A binder for this site on an archaeal MoaD/ThiS family protein has to satisfy two kinds of chemistry at once. Nonpolar side chains on the target's strands and loops offer a surface to cover, while acidic and basic groups nearby are costly to take out of water unless they receive a partner. The candidate is a helical minibinder of 79 residues. All structures and outcomes here are computed, so a verdict reflects a predicted interface rather than a measured affinity.

Target sequence: MQARIVLKMPSGETRELIVKEYGKTIEDILVENNIAPDSVVILKDGKPIPVTEKINDGDSIIAIVAFSGG

Starting binder sequence: SLSRFVKQLLVFLKYMANIPPEVEEKVDRLVNNPGISKEEQIEILEEIIDYMRENGLDSDEIISIVDSLEESLEMLKNA

The two are predicted to dock like this:
């Protein structure tokens, strides 16, 4: 299984997270990578989806990070 | 109370959409007050969506977020 989450940081930086384990939610991946799930909006095909959604094989997801800790 | 997803969309508007203080207060009321009635939730959410539709659609992302809030509003009204 392989999927990716493209993080767009408040700085303008982009990061790519590659997901190889199945059964994980978007929130699981964000937490593992020290991204607060409440600070992001997740877009799939231009539509916001909940962070509790499971990641599927072949997914390409955009995560827009609204803020980072002070 | 409002779902976590809806609250996340509202918080995103607060930080990303340059909303004025009176609209920000409405967002804070929805997000920070779990005890408000369904009828009040509907009213406040309508006010926020109306504001955004009239003034705040600055990007495709914000448009999509407001569309999702409107879908959530309709679900809340029909529950």
């Amino acid at each position: 299984m392989q999927a990716r989450i493209v993080l767009k940081m408040p700085s303008g930086e982009t990061r790519e997270l590659i997901v190889k384990e199945y059964g994980k939610t978007i929130e699981d991946i964000l937490v593992e990578n020290n991204i607060a799930p409440d600070s992001v909006v997740i877009l799939k095909d231009g539509k916001p989806i909940p962070v509790t959604e499971k990641i599927n094989d072949g997914d390409s997801i955009i995560a827009i990070v609204a803020f980072s800790g002070g | 109370s409002l779902s976590r997803f809806v609250k996340q969309l509202l918080v995103f508007l607060k930080y990303m959409a340059n909303i004025p203080p009176e609209v920000e207060e409405k967002v804070d009321r929805l997000v920070n007050n779990p005890g408000i009635s369904k009828e009040e939730q509907i009213e406040i959410l309508e006010e926020i969506i109306d504001y955004m539709r009239e003034n705040g659609l600055d990007s495709d992302e914000i448009i999509s977020i407001v569309d999702s809030l409107e879908e959530s509003l309709e679900m809340l009204k029909n529950a």

In the starting model, the binder meets the target with helices 1 and 4. On helix 1, R4 and Q8 face the target's acidic residues, while F5, L9, F12, Y15 and M16 make nonpolar contacts. Helix 4 contributes E61, S64, I65, S68 and E71. Every substitution is made in the binder, and each trial is compared with the parent sequence, meaning the best design up to that point.

## Trial 1: R4F+M16L

R4F+M16L is predicted to destabilize the complex with the target. The binder's R4 forms salt bridges with the target's E27 and D38, whereas phenylalanine only grazes D38. At position 16, leucine rests on the target's A66 just as methionine does.

Other contacts shift too. The binder's Q8 loses its hydrogen bond to D38, L9 leaves the target's V41, and F12 trades the target's I64 for S39 and V40. Lost charge pairing is a plausible cause, but the two substitutions cannot be judged separately here.

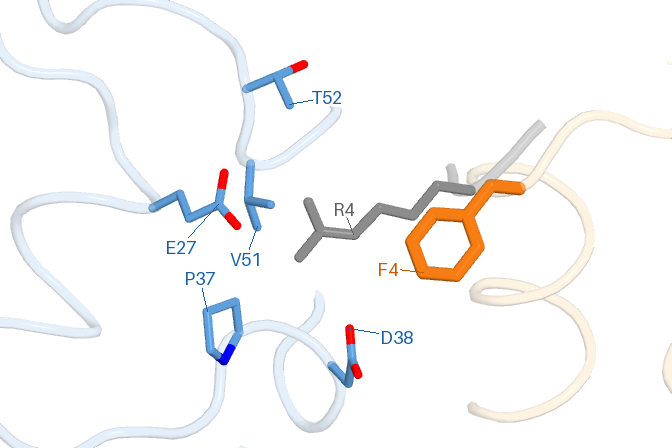
R4F beside the target's E27, P37 and D38, with the old side chain in gray, the new one in orange and target residues in blue. Here and below, any dashes link polar atoms that lie close in one sampled model; the text goes by what most predictions agree on, which may be fewer bonds.

## Trial 2: Q8I

The predicted effect of Q8I on binding is strongly unfavorable. In the parent sequence, the glutamine amide hydrogen-bonds to the target's D38, which an isoleucine side chain cannot do. The variant has no reliable placement on the target, so its new contacts are unknown. One reading is that this particular parent depends on the hydrogen bond to settle helix 1.

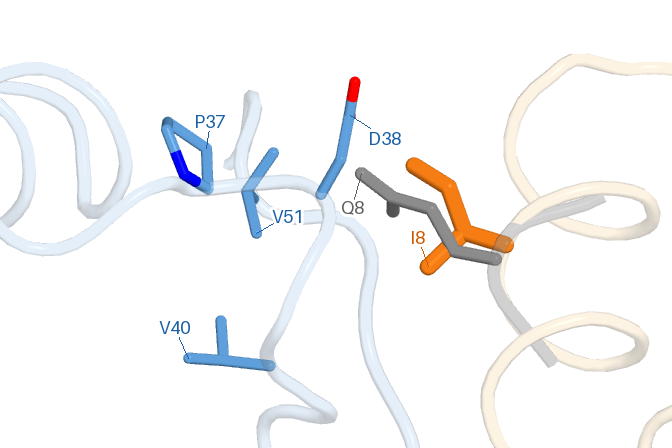
Q8I laid onto the parent's pose, near the target's P37, D38 and V40.

## Trial 3: F5L

With F5L, modelled binding to the target gets worse. The binder's F5 lies across the target's P48, I49 and P50, a loop segment, while leucine reaches only P50. Aromatic faces pack well against proline rings, and leucine is smaller and lacks that flat face. Being nonpolar is apparently not enough to cover this patch.

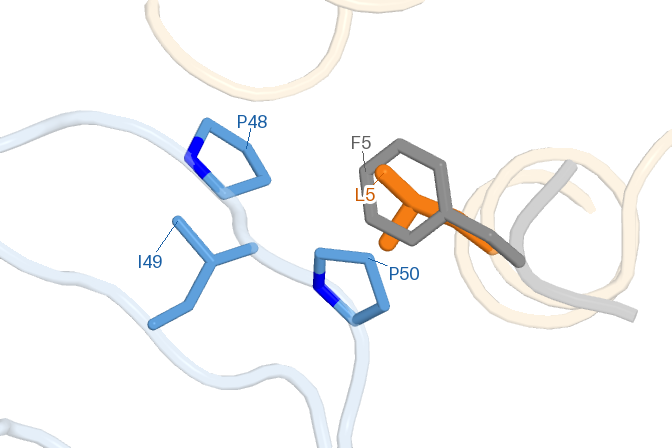
F5L with the target's P48, I49 and P50.

## Trial 4: R4L

The predicted grip of the R4L variant on the target loosens. Leucine suits a helix, but it offers no charge to the target's E27 and D38, and the model no longer places the binder with confidence. Because position 4 changes alone this time, the result gives more direct support to the idea that arginine's salt bridges matter.

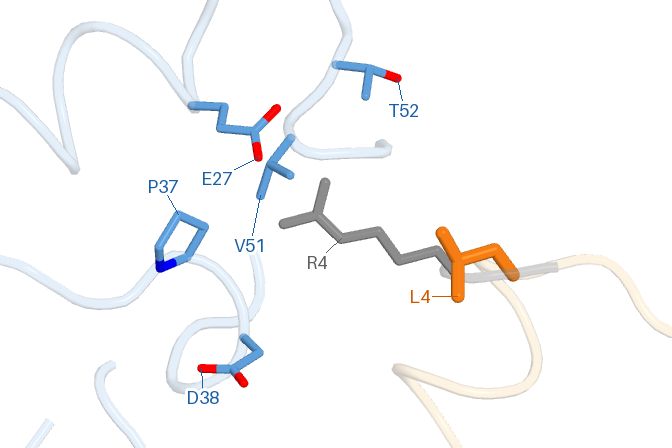
R4L with the target's E27, P37 and D38.

## Trial 5: F5E

The F5E variant is predicted to engage the target far less strongly than the parent sequence does. A carboxylate replaces the ring that covers the target's P48, I49 and P50, and no dependable binding arrangement emerges. Those side chains cannot compensate a charge for the water it would give up, which may explain why glutamate fares even worse than leucine.

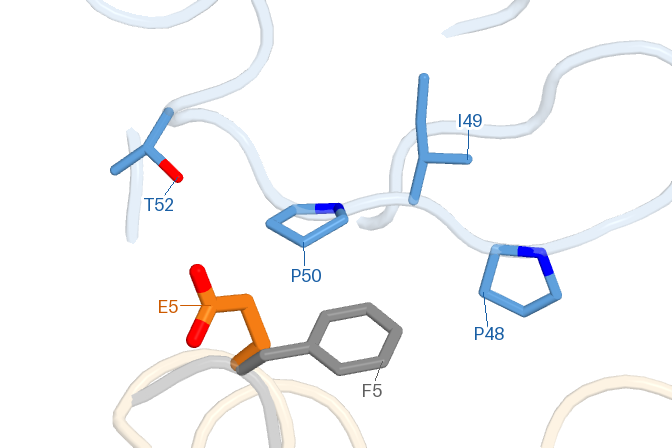
F5E superimposed on the parent's pose, beside the target's P48, I49 and P50.

## Trial 6: L9F

The expected effect of L9F on affinity is severely detrimental. The binder's L9 fits against the target's V41 and P48, and with phenylalanine the binder's position becomes uncertain. Both side chains are hydrophobic, so shape is the likely problem: a larger, rigid ring may not fit the space that leucine occupies.

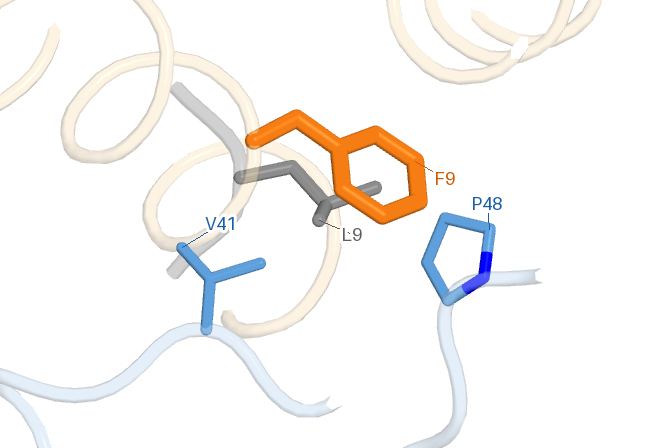
L9F with the target's V41 and P48.

## Trial 7: R4F+F5V

R4F+F5V greatly destabilizes the modelled complex. It removes both the charge that pairs with the target's E27 and D38 and the ring that covers P48 through P50, leaving no trustworthy pose. Valine is short and also less favorable in a helix. The combined loss fits the earlier results, although the share due to each substitution is unknown.

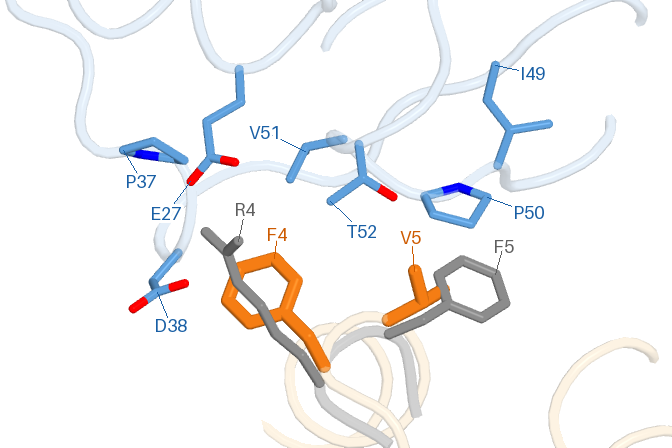
R4F+F5V laid onto the parent's pose, near the target's E27, D38, I49 and P50.

## Trial 8: R4Q+E71Q

For R4Q+E71Q, the computed effect on binding is unfavorable. The binder's E71, on helix 4, forms a salt bridge with the target's K47, so this pair removes charge pairing from both contacting helices. Glutamine can hydrogen-bond but is neutral, and the variant cannot be positioned reliably. Since changing R4 alone can already hurt, this says little about E71 itself.

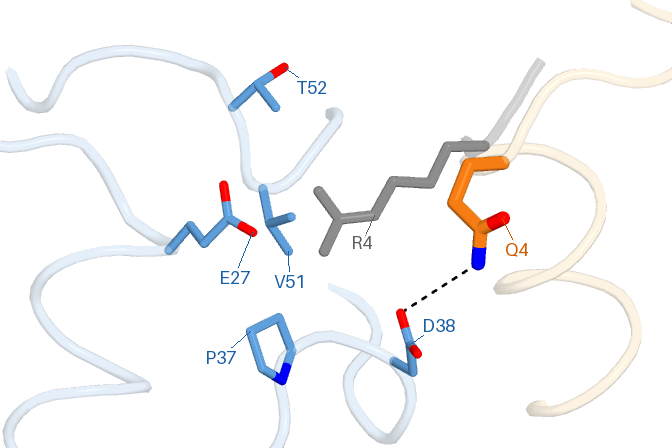
The R4Q substitution with the target's E27, P37 and D38.

## Trial 9: I65L

When it comes to I65L, predicted binding gets worse. The binder's I65 sits against the target's V41, and the leucine variant yields no convincing pose. The two residues are isomers, but isoleucine branches at the beta carbon, next to the backbone, while leucine branches one carbon farther out. This suggests that the location of the bulk matters here.

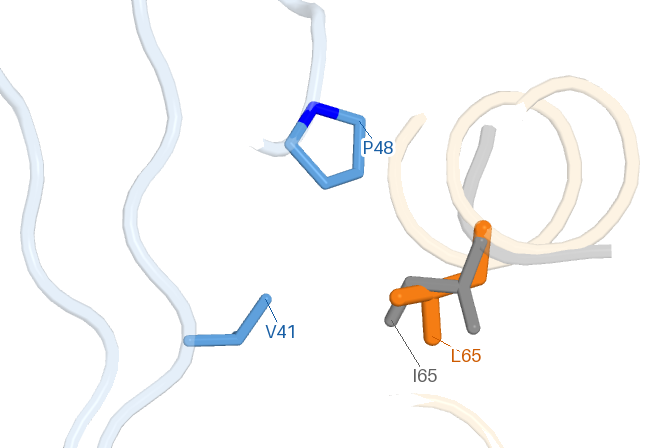
I65L with the target's V41 and P48.

## Trial 10: R4K

The R4K variant's modelled grip on the target slackens. Lysine keeps the positive charge, yet the binder's placement is too uncertain to show whether any salt bridge survives. Arginine reaches farther, and its flat guanidinium group donates hydrogen bonds in several directions. That geometry may be what lets it engage the target's E27 and D38 together.

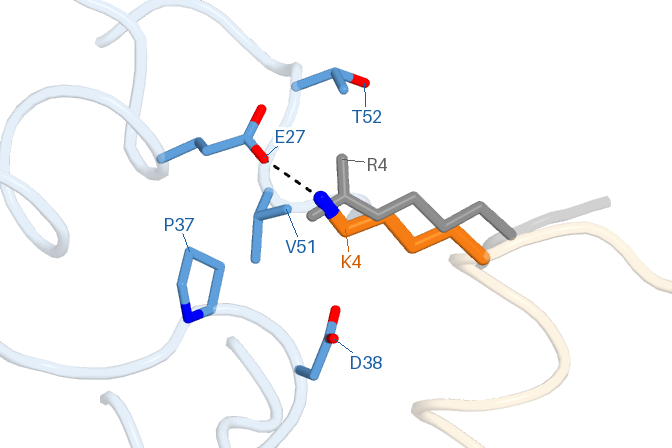
R4K with the target's E27, P37 and D38.

## Trial 11: R4W

The R4W variant is expected to engage the target much less strongly than the parent sequence does. Tryptophan is large and can donate a hydrogen bond, but it has no charge for the target's E27 and D38, and no credible pose results. Its bulky ring system may add crowding to the loss of the salt bridges.

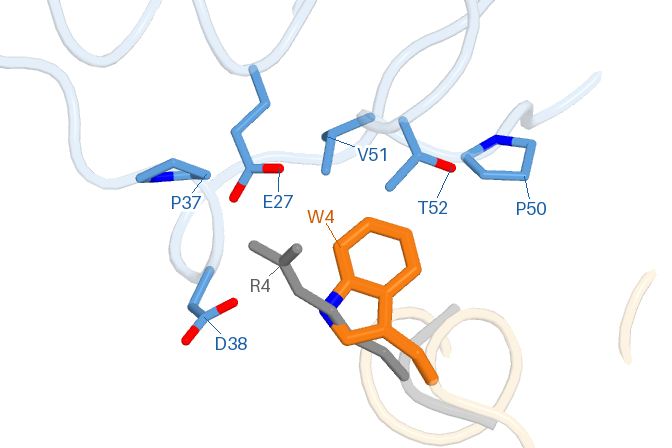
R4W superimposed on the parent's pose, beside the target's E27, P37 and D38.

## Trial 12: R4K+E71M

The predicted effect of R4K+E71M on affinity is detrimental. Lysine again stands in for the arginine that bridges the target's E27 and D38, while methionine gives up the charge that pairs with the target's K47. The binding arrangement remains unresolved. R4K also loses alone, so methionine evidently fails to rescue it, but need not be harmful in itself.

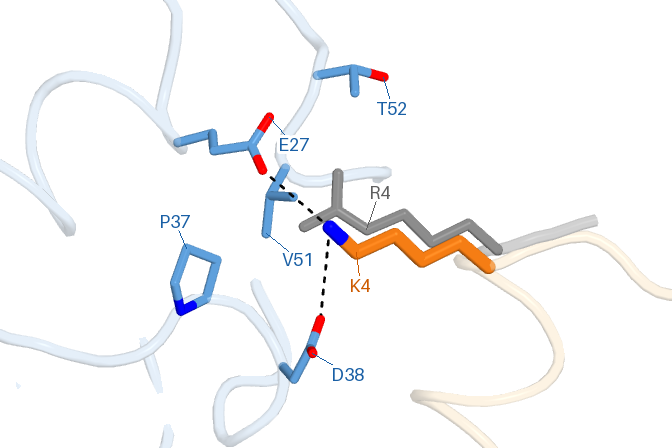
The R4K substitution of this pair, with the target's E27, P37 and D38.

## Trial 13: I65E

I65E is computed to destabilize the complex severely. Glutamate replaces the binder's nonpolar contact with the target's V41, and the model finds no pose it can support. As at position 5, the probable cost is a charge pressed against a hydrophobic surface with nothing to balance it.

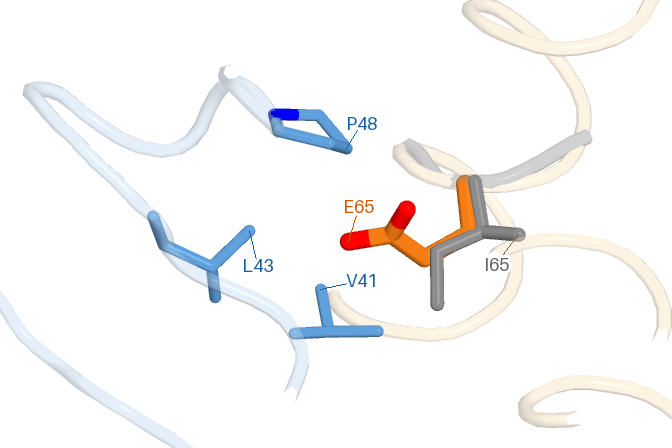
I65E laid onto the parent's pose, near the target's V41, L43 and P48.

## Trial 14: I65V

The modelled effect of I65V on binding is favorable. Where isoleucine packs against the target's V41, valine only lightly brushes V41 and P48, so closer contact does not explain the gain. Valine keeps the beta branch and nonpolar character while shedding one carbon, which may let the surrounding residues settle better. That inference also fits the losses with leucine and glutamate. I65V is carried into the parent sequence.

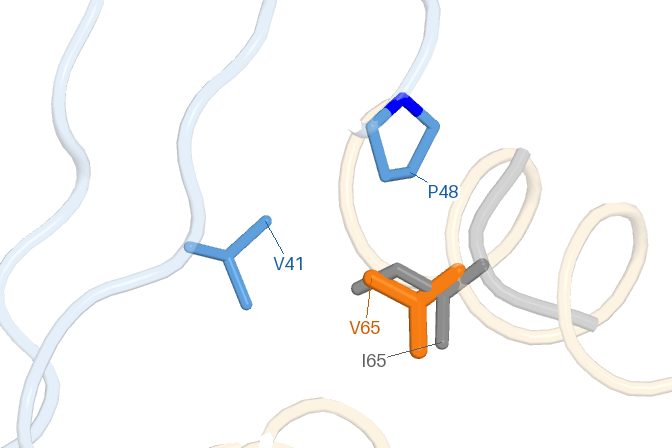
I65V with the target's V41 and P48.

## Trial 15: M16K+S64A

With M16K+S64A, predicted binding to the target gets better. Lysine keeps methionine's contact with the target's A66, presumably through its hydrocarbon stem. On helix 4, the binder's S64 hydrogen-bonds to the backbone of the target's G46 and touches P48, while alanine retains only the P48 contact.

These contacts offer no clear reason for the improvement. Alanine favors helices more than serine does, and lysine can leave its charged tip in water, but neither substitution is tested alone. Both join I65V in the parent sequence.

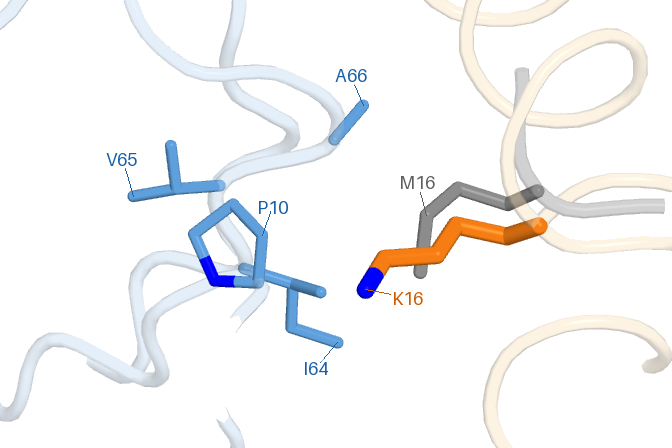
M16K with the target's P10, I64, V65 and A66.

## Trial 16: Q8I

The predicted grip of the Q8I variant on the target tightens greatly. In the current parent sequence, Q8 hydrogen-bonds to the target's D38 and to the backbone of P37, and also packs against D38. Isoleucine gives up the hydrogen bonds and keeps the packing, which by itself does not explain so large a gain.

The same substitution is strongly unfavorable in trial 2, and the two parents differ only by I65V, M16K and S64A. Perhaps that background seats the binder well enough for a nonpolar contact to outweigh exposed hydrogen bonds, which must compete with water. Which of those substitutions enables this is unknown, but a result on one parent clearly need not transfer to another. Q8I is kept.

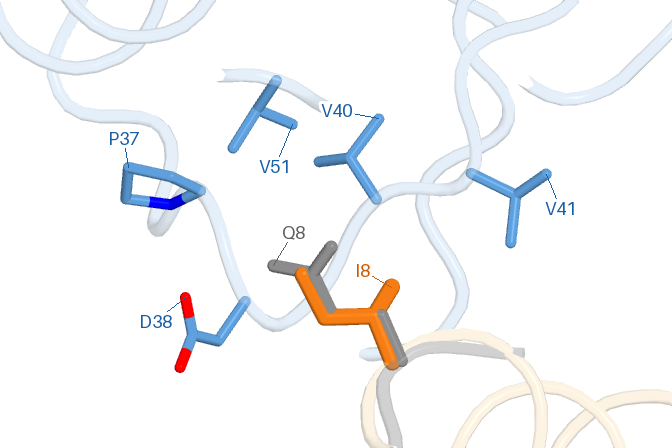
Q8I with the target's P37, D38, V40 and V41.

## The resulting design

The best design overall carries Q8I+M16K+S64A+I65V. It has a confidently modelled interface and is predicted to bind far better than the starting design.

Final binder sequence: SLSRFVKILLVFLKYKANIPPEVEEKVDRLVNNPGISKEEQIEILEEIIDYMRENGLDSDEIIAVVDSLEESLEMLKNA

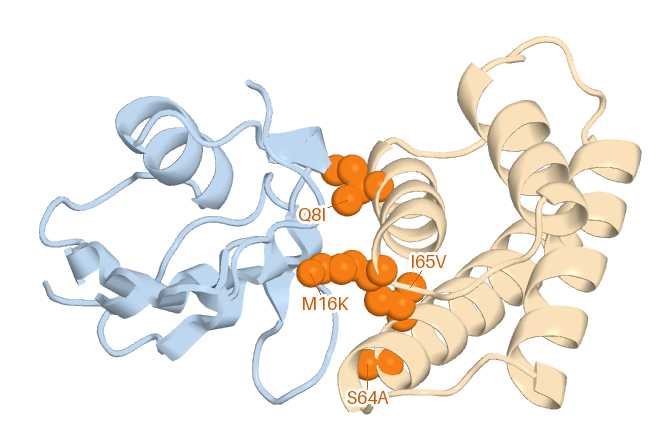
The whole final complex, with the target in pale blue, the binder in pale orange and the side chains that differ from the start as orange spheres.

## What this target wants from a binder

The predictions favor arginine at binder position 4, bridging the target's E27 and D38; even lysine falls short. They favor phenylalanine at position 5 across the target's P48, I49 and P50, and leucine at position 9 against V41 and P48. Position 65 does best with small, beta-branched valine. Lysine at 16 and alanine at 64 are supported as a pair, and isoleucine at 8 is favored only in the background containing that pair and the valine.

In the final model, the binder's V11, F12 and Y15 extend the nonpolar contact over the target's V41, I64, A66 and F67. On helix 4, E61 touches the target's I64, S68 touches P48, and E71 pairs with K47. None of these binder positions is varied alone, so their individual importance remains open.

The predictions argue against replacing R4, shrinking F5, putting a ring at position 9 or leucine at 65, and placing a negative charge on the nonpolar surface at 5 or 65. Overall, they favor well-matched charge pairing beside hydrophobic side chains sized to their spaces.